Biochemist: The target is a BetI-type transcriptional repressor C-terminal domain-containing protein from a Pseudonocardiales bacterium: MGARRRHAVAREAAFLDGLVDAQLEFIRQLPMHRREELAEALAVLVMLAQDHRYRAQGWISRRELRHRIGRALAGLDALLGVPGTAAAVLPQR

The starting design is an 84-residue minibinder: HKTADEILDELEAFLEESYAELRKLSKTQGELVAIEVDRDGELSEEAKDILDLLMKKNFMKIAEVVAEIAIETDDANEELKALQ

Predicted complex (target, then binder):
């Protein structure tokens, strides 16, 4: 894995750490139902970043990477319910 | 065509703005929103809904950027292989 790709992966991990810190700040202020949804969404993000690392190391194919990305974005859209995003990521009609 | 670092720099700027807004709405910064803070310093339900929405937008933006970078860097690497 090239140094530039390792640098990008490391920066991605840093952004996820920052998101975790921000989520902890808000946890006591949100209903339990919402906290559970955000924790699940965070797990999806962690797996997405991990899939990037797996592809960078050649552990998964290009096809598998794109499949995992599609599932991750669809899963986040379903979990978070942001208007307009759900329409963009719906897999089928 | 942007490099991975340029895309991540833009994400960083986006998150800095979003986190600044989140801090304004938190119990330590709640005076800027015309939303009632109850007796024990808790934010109103409306302020909590706004914080929840902002957090969800941050989750989606990070996911989109990570996906974009993974695809773009993988496509670039495959183009280089094809030239060899």
């Amino acid at each position: 894995m090239g140094a530039r790709r390792r640098h990008a992966v490391a920066r991605e991990a840093a952004f996820l750490d920052g998101l975790v810190d921000a989520q902890l700040e808000f946890i006591r202020q949100l209903p339990m139902h919402r906290r559970e949804e955000l924790a699940e969404a965070l797990a999806v993000l962690v797996m997405l970043a991990q899939d990037h690392r797996y592809r960078a190391q050649g552990w998964i194919s290009r096809r598998e990477l794109r499949h995992r990305i599609g599932r991750a974005l669809a899963g986040l859209d379903a979990l978070l319910g942001v208007p307009g995003t759900a329409a963009a990521v719906l897999p089928q009609r | 065509h942007k490099t991975a670092d340029e895309i991540l720099d833009e994400l960083e700027a986006f998150l800095e703005e979003s986190y600044a807004e989140l801090r304004k709405l938190s119990k330590t910064q709640g005076e800027l929103v015309a939303i009632e803070v109850d007796r024990d310093g808790e934010l109103s339900e409306e302020a909590k809904d706004i914080l929840d929405l902002l957090m969800k937008k941050n989750f989606m933006k990070i996911a989109e950027v990570v996906a974009e970078i993974a695809i773009e860097t993988d496509d670039a690497n495959e183009e280089l292989k094809a030239l060899q």

How does it sit?

Structural biologist: Every structure and outcome here is computed, not measured. The binder's first helix lies against target Arg11 and Phe15. Its second sets Phe59 among target leucines and brings acidic side chains to target Arg55, Arg62 and Arg66.

Biochemist: How would E12M, E64W and I69Y change the interaction?

Structural biologist: They would greatly weaken predicted binding, leaving no reliable pose. Methionine cannot keep binder Glu12's salt bridge to target Arg11, though the bulky rings at marginal contacts could also matter.

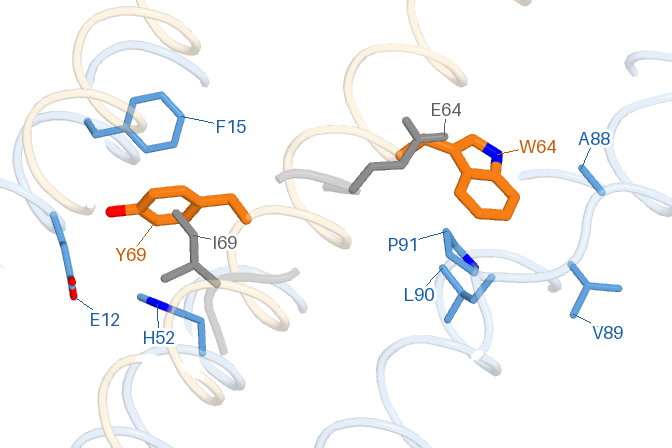
I69Y and E64W near target Glu12, His52 and Pro91, with old side chains gray, new ones orange and target residues blue. Each close-up shows one of several predicted models, with close polar atoms joined by dashes; the discussion ignores those that don't recur across predictions.

Biochemist: What's the verdict on I62V with V66D?

Structural biologist: Very unfavorable: the modelled placement becomes uncertain. Binder Ile62 normally touches target Leu19, and binder Val66 meets target Glu12 and Leu48. Aspartate plausibly suits neither that acid nor that leucine.

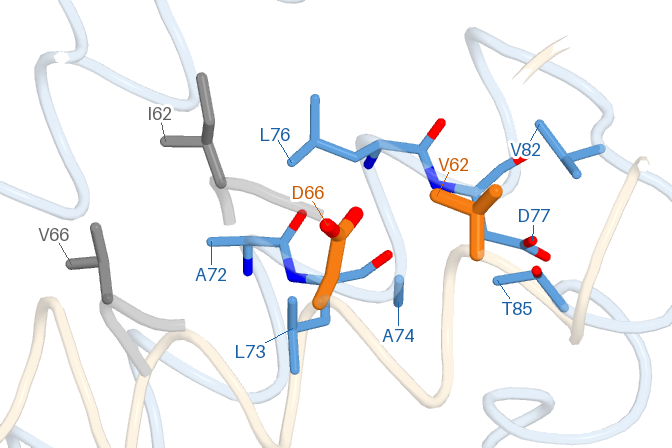
The I62V, V66D mutant laid onto the earlier pose, with target Leu73, Leu76 and Asp77.

Biochemist: Do A4L and D5M hurt or help?

Structural biologist: They are predicted to hurt badly, with no dependable docking. Binder Ala4 only grazes the target, but binder Asp5 bonds to target His7 and Arg11, polar chemistry that methionine's side chain cannot reproduce.

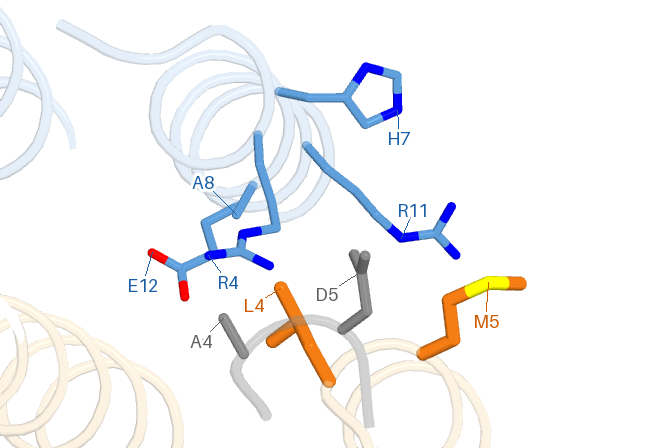
D5M and A4L beside target His7, Ala8 and Arg11.

Biochemist: Do I71E and E78R weaken or strengthen the grip?

Structural biologist: They sharply weaken the computed grip, and the pose is unresolved. Binder Ile71 originally rests on target Ile69, and binder Glu78 pairs with target Arg55. Lost packing and charge repulsion are both plausible.

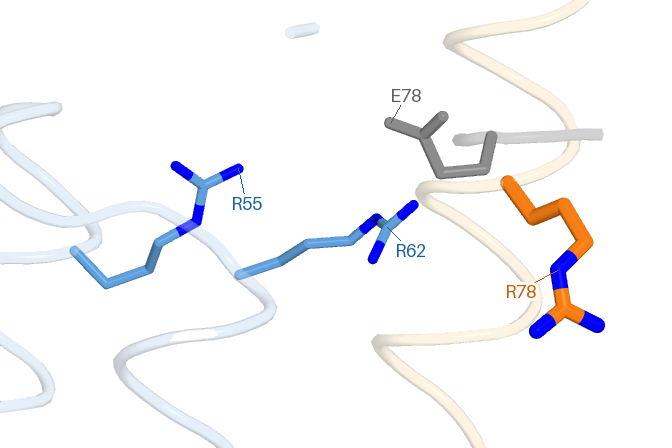
E78R with target Arg55 and Arg62.

Biochemist: How would L8I, D9K and E64I change things?

Structural biologist: They likely wouldn't change predicted binding. Binder Asp5 and Lys9 now lack salt bridges to target Arg11, while binder Ile8 still meets target Phe15 and binder Ile64 reaches target Pro91. The starting design stays.

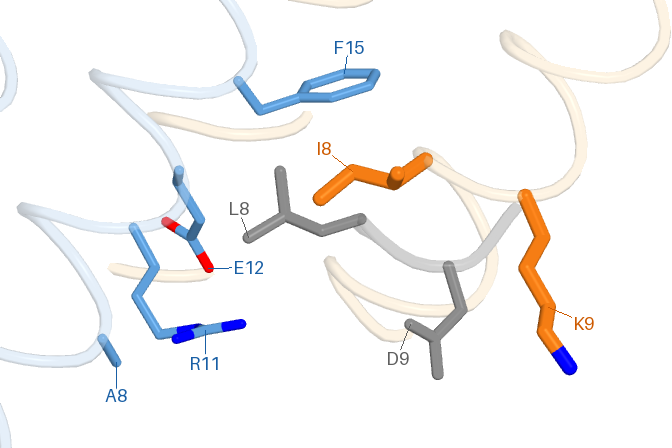
L8I and D9K near target Arg11 and Phe15.

Biochemist: What's the verdict on Y19S with K27R?

Structural biologist: Unfavorable: much weaker predicted binding, without a trustworthy pose. Serine removes the binder ring lying on target Ala22, a possible cause, since binder Lys27 has no lasting contact to lose.

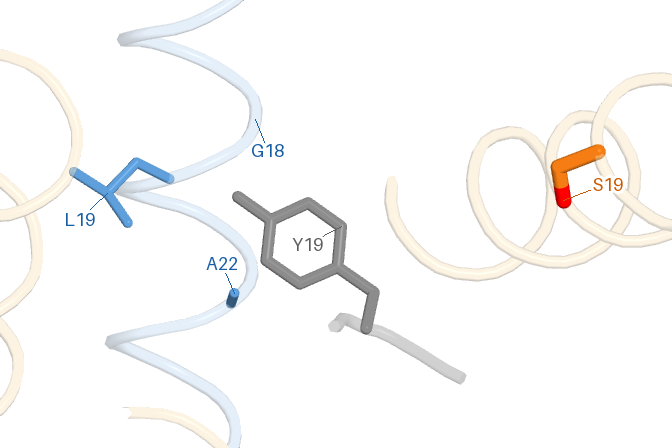
Y19S laid onto the earlier pose, beside target Gly18, Leu19 and Ala22.

Biochemist: Do L8V and N77Q hurt or help?

Structural biologist: They hurt greatly in the prediction, which cannot place this mutant reliably. Binder Leu8 covers target Arg11 and Phe15, whereas binder Asn77 hardly touches the target. Valine may be too small where isoleucine suffices.

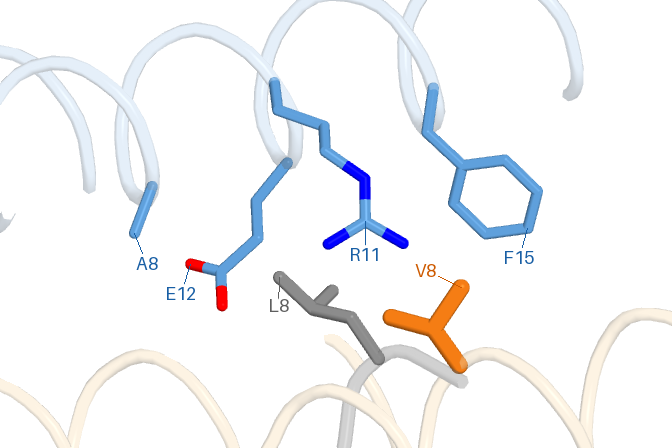
L8V near target Arg11 and Phe15.

Biochemist: Do D5Y, T73W and D75Q loosen or tighten the grip?

Structural biologist: They loosen the modelled grip severely, with no clear arrangement. The binder gives up aspartates that pair with target Arg11, Arg62 and Arg66, and adds bulk near target His52. These effects cannot be separated.

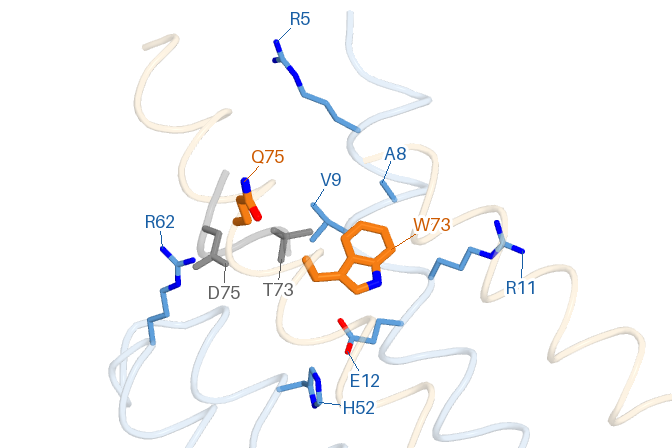
T73W and D75Q with target Arg5, His52 and Arg62.

Biochemist: How would Y19F with D75E change the interaction?

Structural biologist: Predicted binding would be far weaker, and the pose uncertain. Binder Tyr19 touches target Ala22, and binder Asp75 pairs with target Arg62 and Arg66. Both replacements are conservative, so those contacts don't explain it.

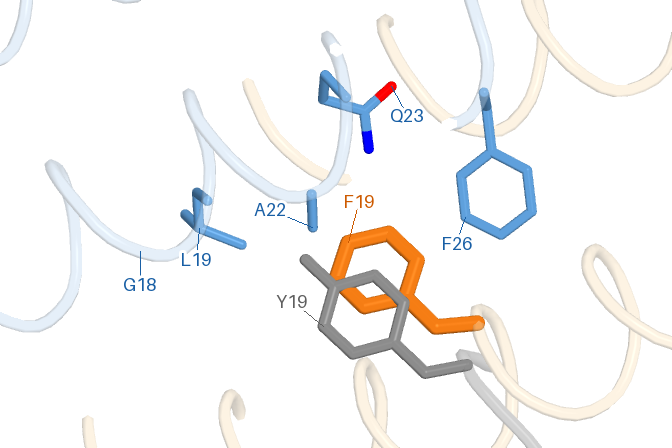
Y19F near target Leu19, Ala22 and Phe26.

Biochemist: What's the verdict on K24E, S26N and D75K?

Structural biologist: Favorable: far stronger predicted binding, in a shifted pose. Binder Asn26 hydrogen-bonds to target Gln23 and lies against target Leu19 and Phe26, where serine only skims the surface. Binder Lys75 gives up the aspartate's salt bridges, and binder Glu24 has no steady partner. Binder Leu8, Asp9 and Glu12 now engage target Arg4. No replacement earns sole credit; all three enter the best design so far.

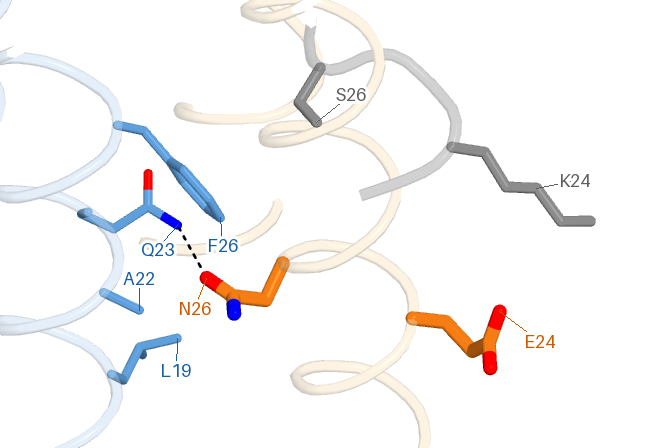
S26N and K24E with target Leu19, Gln23 and Phe26, the old binder laid onto the new pose.

Biochemist: On that design, do Y19F and E64A hurt or help?

Structural biologist: They help predicted binding, and both carry forward. Binder Phe19 keeps tyrosine's contacts with target Arg11 and Phe15 and adds target Glu12, while binder Ala64 remains peripheral. Y19F now has different neighbors and a different accompanying replacement, either of which might explain the reversal.

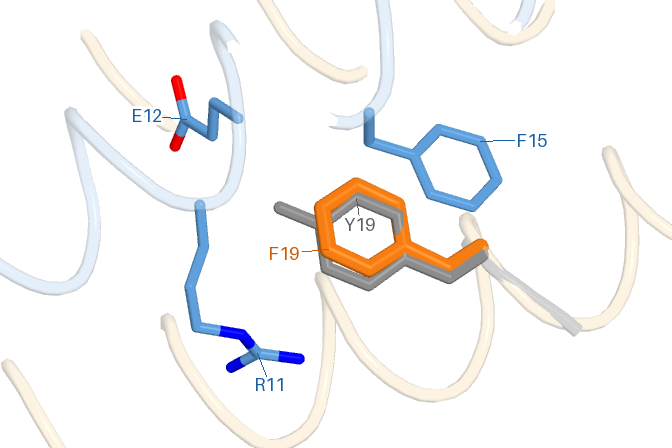
Y19F against target Arg11, Glu12 and Phe15.

Biochemist: Do D52L and M55F weaken or strengthen the grip?

Structural biologist: Neither; the computed grip is essentially unchanged, so they aren't kept. Binder Phe55 trades target Leu30 for Phe26, Ile27 and Leu38, perhaps offsetting binder position 52's lost salt bridge to target Arg34.

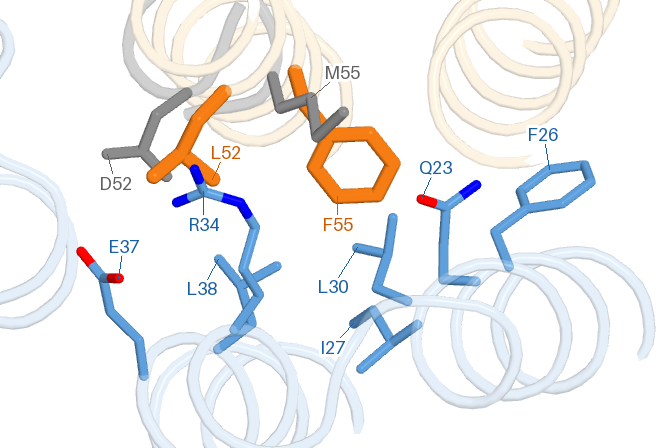
M55F and D52L among target Phe26, Ile27, Arg34 and Leu38.

Biochemist: How would K57E and A82R change the interaction?

Structural biologist: Hardly at all, by prediction, and neither is retained. Binder position 57 touches target Val82 with either charge, and binder position 82 finds no consistent partner.

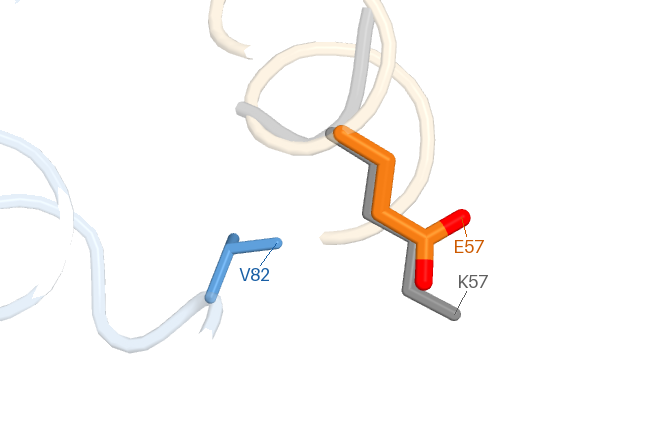
K57E beside target Val82.

Biochemist: What's the verdict on E36Y with A70F?

Structural biologist: Favorable: stronger predicted binding, so both join the best design so far. Where alanine meets only target His52, binder Phe70 also reaches target Leu16, Leu48 and Ala49. Binder Tyr36 exchanges a salt bridge to target Arg34 for a hydrogen bond and adds target Pro31. Broader nonpolar contact may explain the gain.

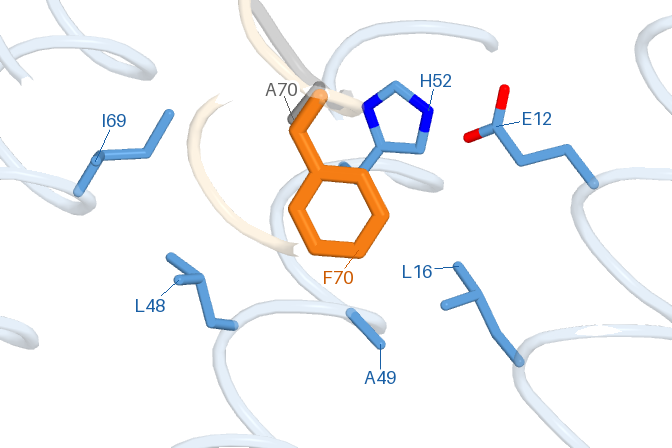
A70F among target Leu16, Leu48, Ala49 and His52.

Biochemist: Do V33I, M60K and K75E hurt or help?

Structural biologist: Neither, in the prediction, so they are dropped. Binder Ile33 keeps valine's contacts, binder Lys60 trades packing against target Leu76 for a salt bridge to target Asp77, and binder Glu75 pairs with target Arg62 and Arg66. Shedding water may cost what these charge pairs gain.

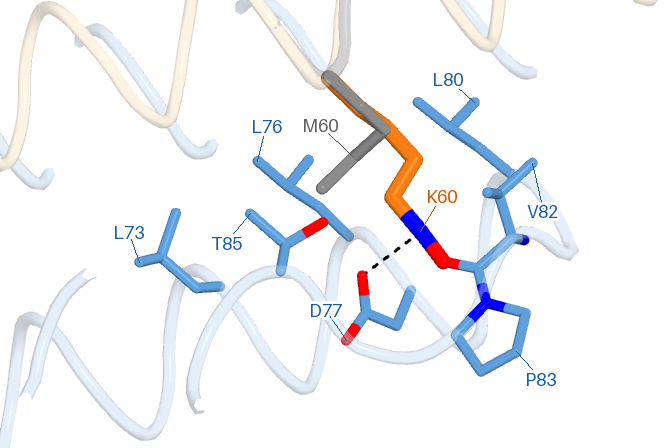
M60K near target Asp77, Leu80, Val82 and Thr85.

Biochemist: Do N77Y and L80F loosen or tighten the grip?

Structural biologist: The expected grip stays about level, and neither is adopted. Binder Tyr77 turns a glancing contact into packing against target Arg5 and Val9, and binder Phe80 adds target Met1, without evident benefit.

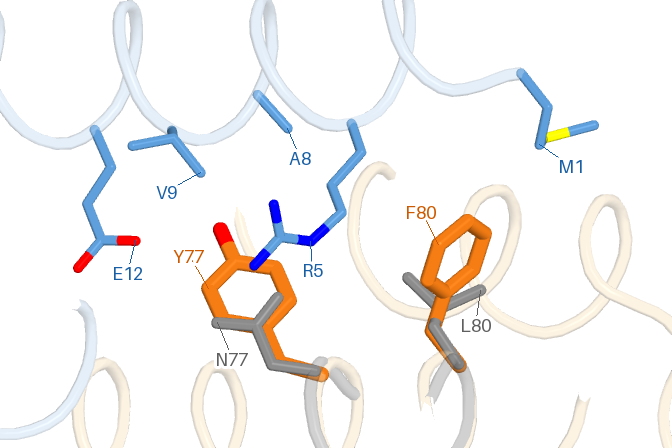
N77Y and L80F beside target Met1, Arg5 and Val9.

Biochemist: How would Y36F and F70V change the interaction?

Structural biologist: They likely wouldn't alter predicted binding, so the best design so far stands. Binder Phe36 keeps the packing without the hydrogen bond, and binder Val70 retains target His52 while switching to target Leu65 and Ile69. Neither that bond nor a ring at binder position 70 seems essential.

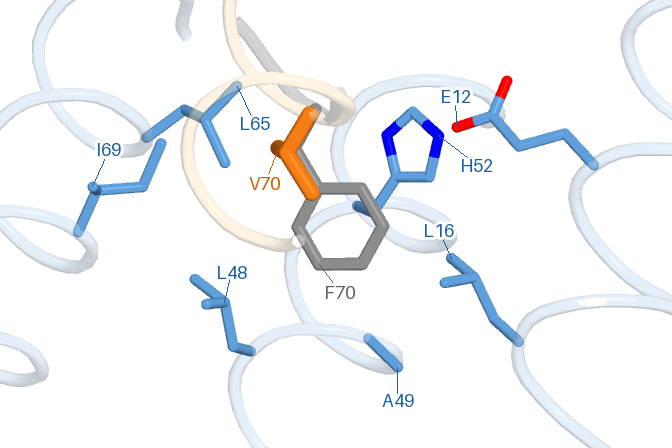
F70V with target Leu48, His52, Leu65 and Ile69.

Biochemist: What's the verdict on N26S with M60S?

Structural biologist: Indifferent: no real predicted change, and this mutant is set aside. Binder Ser26 loses packing but still hydrogen-bonds to target Gln23. Binder Ser60 swaps much of methionine's nonpolar contact for a hydrogen bond to target Asp77, perhaps compensating.

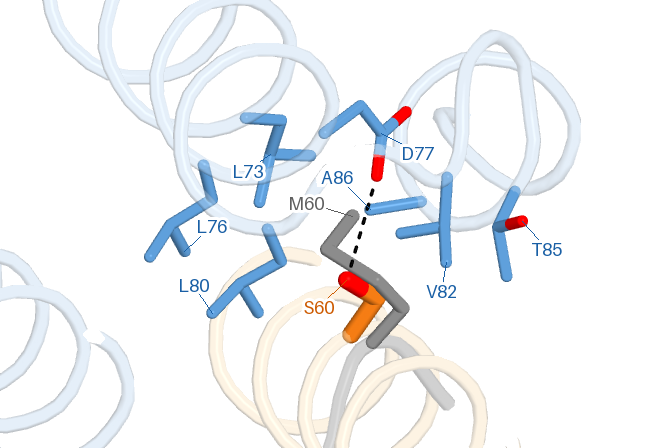
M60S near target Leu76, Asp77 and Thr85.

Biochemist: Which design is best overall?

Structural biologist: The one carrying Y19F, K24E, S26N, E36Y, E64A, A70F and D75K, confidently placed and predicted to bind far better than the start: HKTADEILDELEAFLEESFAELRELNKTQGELVAIYVDRDGELSEEAKDILDLLMKKNFMKIAAVVAEIFIETDKANEELKALQ

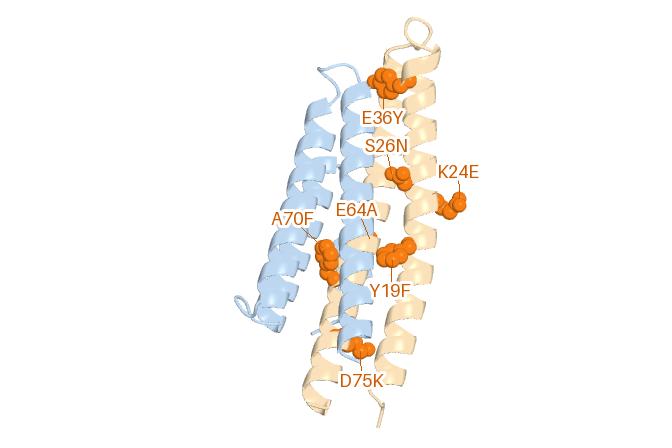
The whole final complex, target pale blue and binder pale orange, with side chains that differ from the start as orange spheres.

Biochemist: What does this target want from a binder?

Structural biologist: The predictions favor a nonpolar face edged with acids. Binder Phe19 lies against target Phe15, binder Phe59 among target Leu38, Leu42 and Leu45, and binder Val66 against target Leu16, though binder position 59 is never varied. They also favor an aromatic ring at binder position 36, phenylalanine or valine at 70, and a small polar residue at 26 that bonds to target Gln23. Around these, binder Asp5, Asp9 and Glu12 pair with target Arg4, and binder Asp74 and Glu78 with target Arg55.

Judging from combined replacements in the starting pose, the predictions disfavor acids at binder positions 66 and 71, arginine at 78, serine at 19, and hydrophobic replacements for the acids at 5 and 12. Extra salt bridges or peripheral rings do not necessarily improve predicted binding.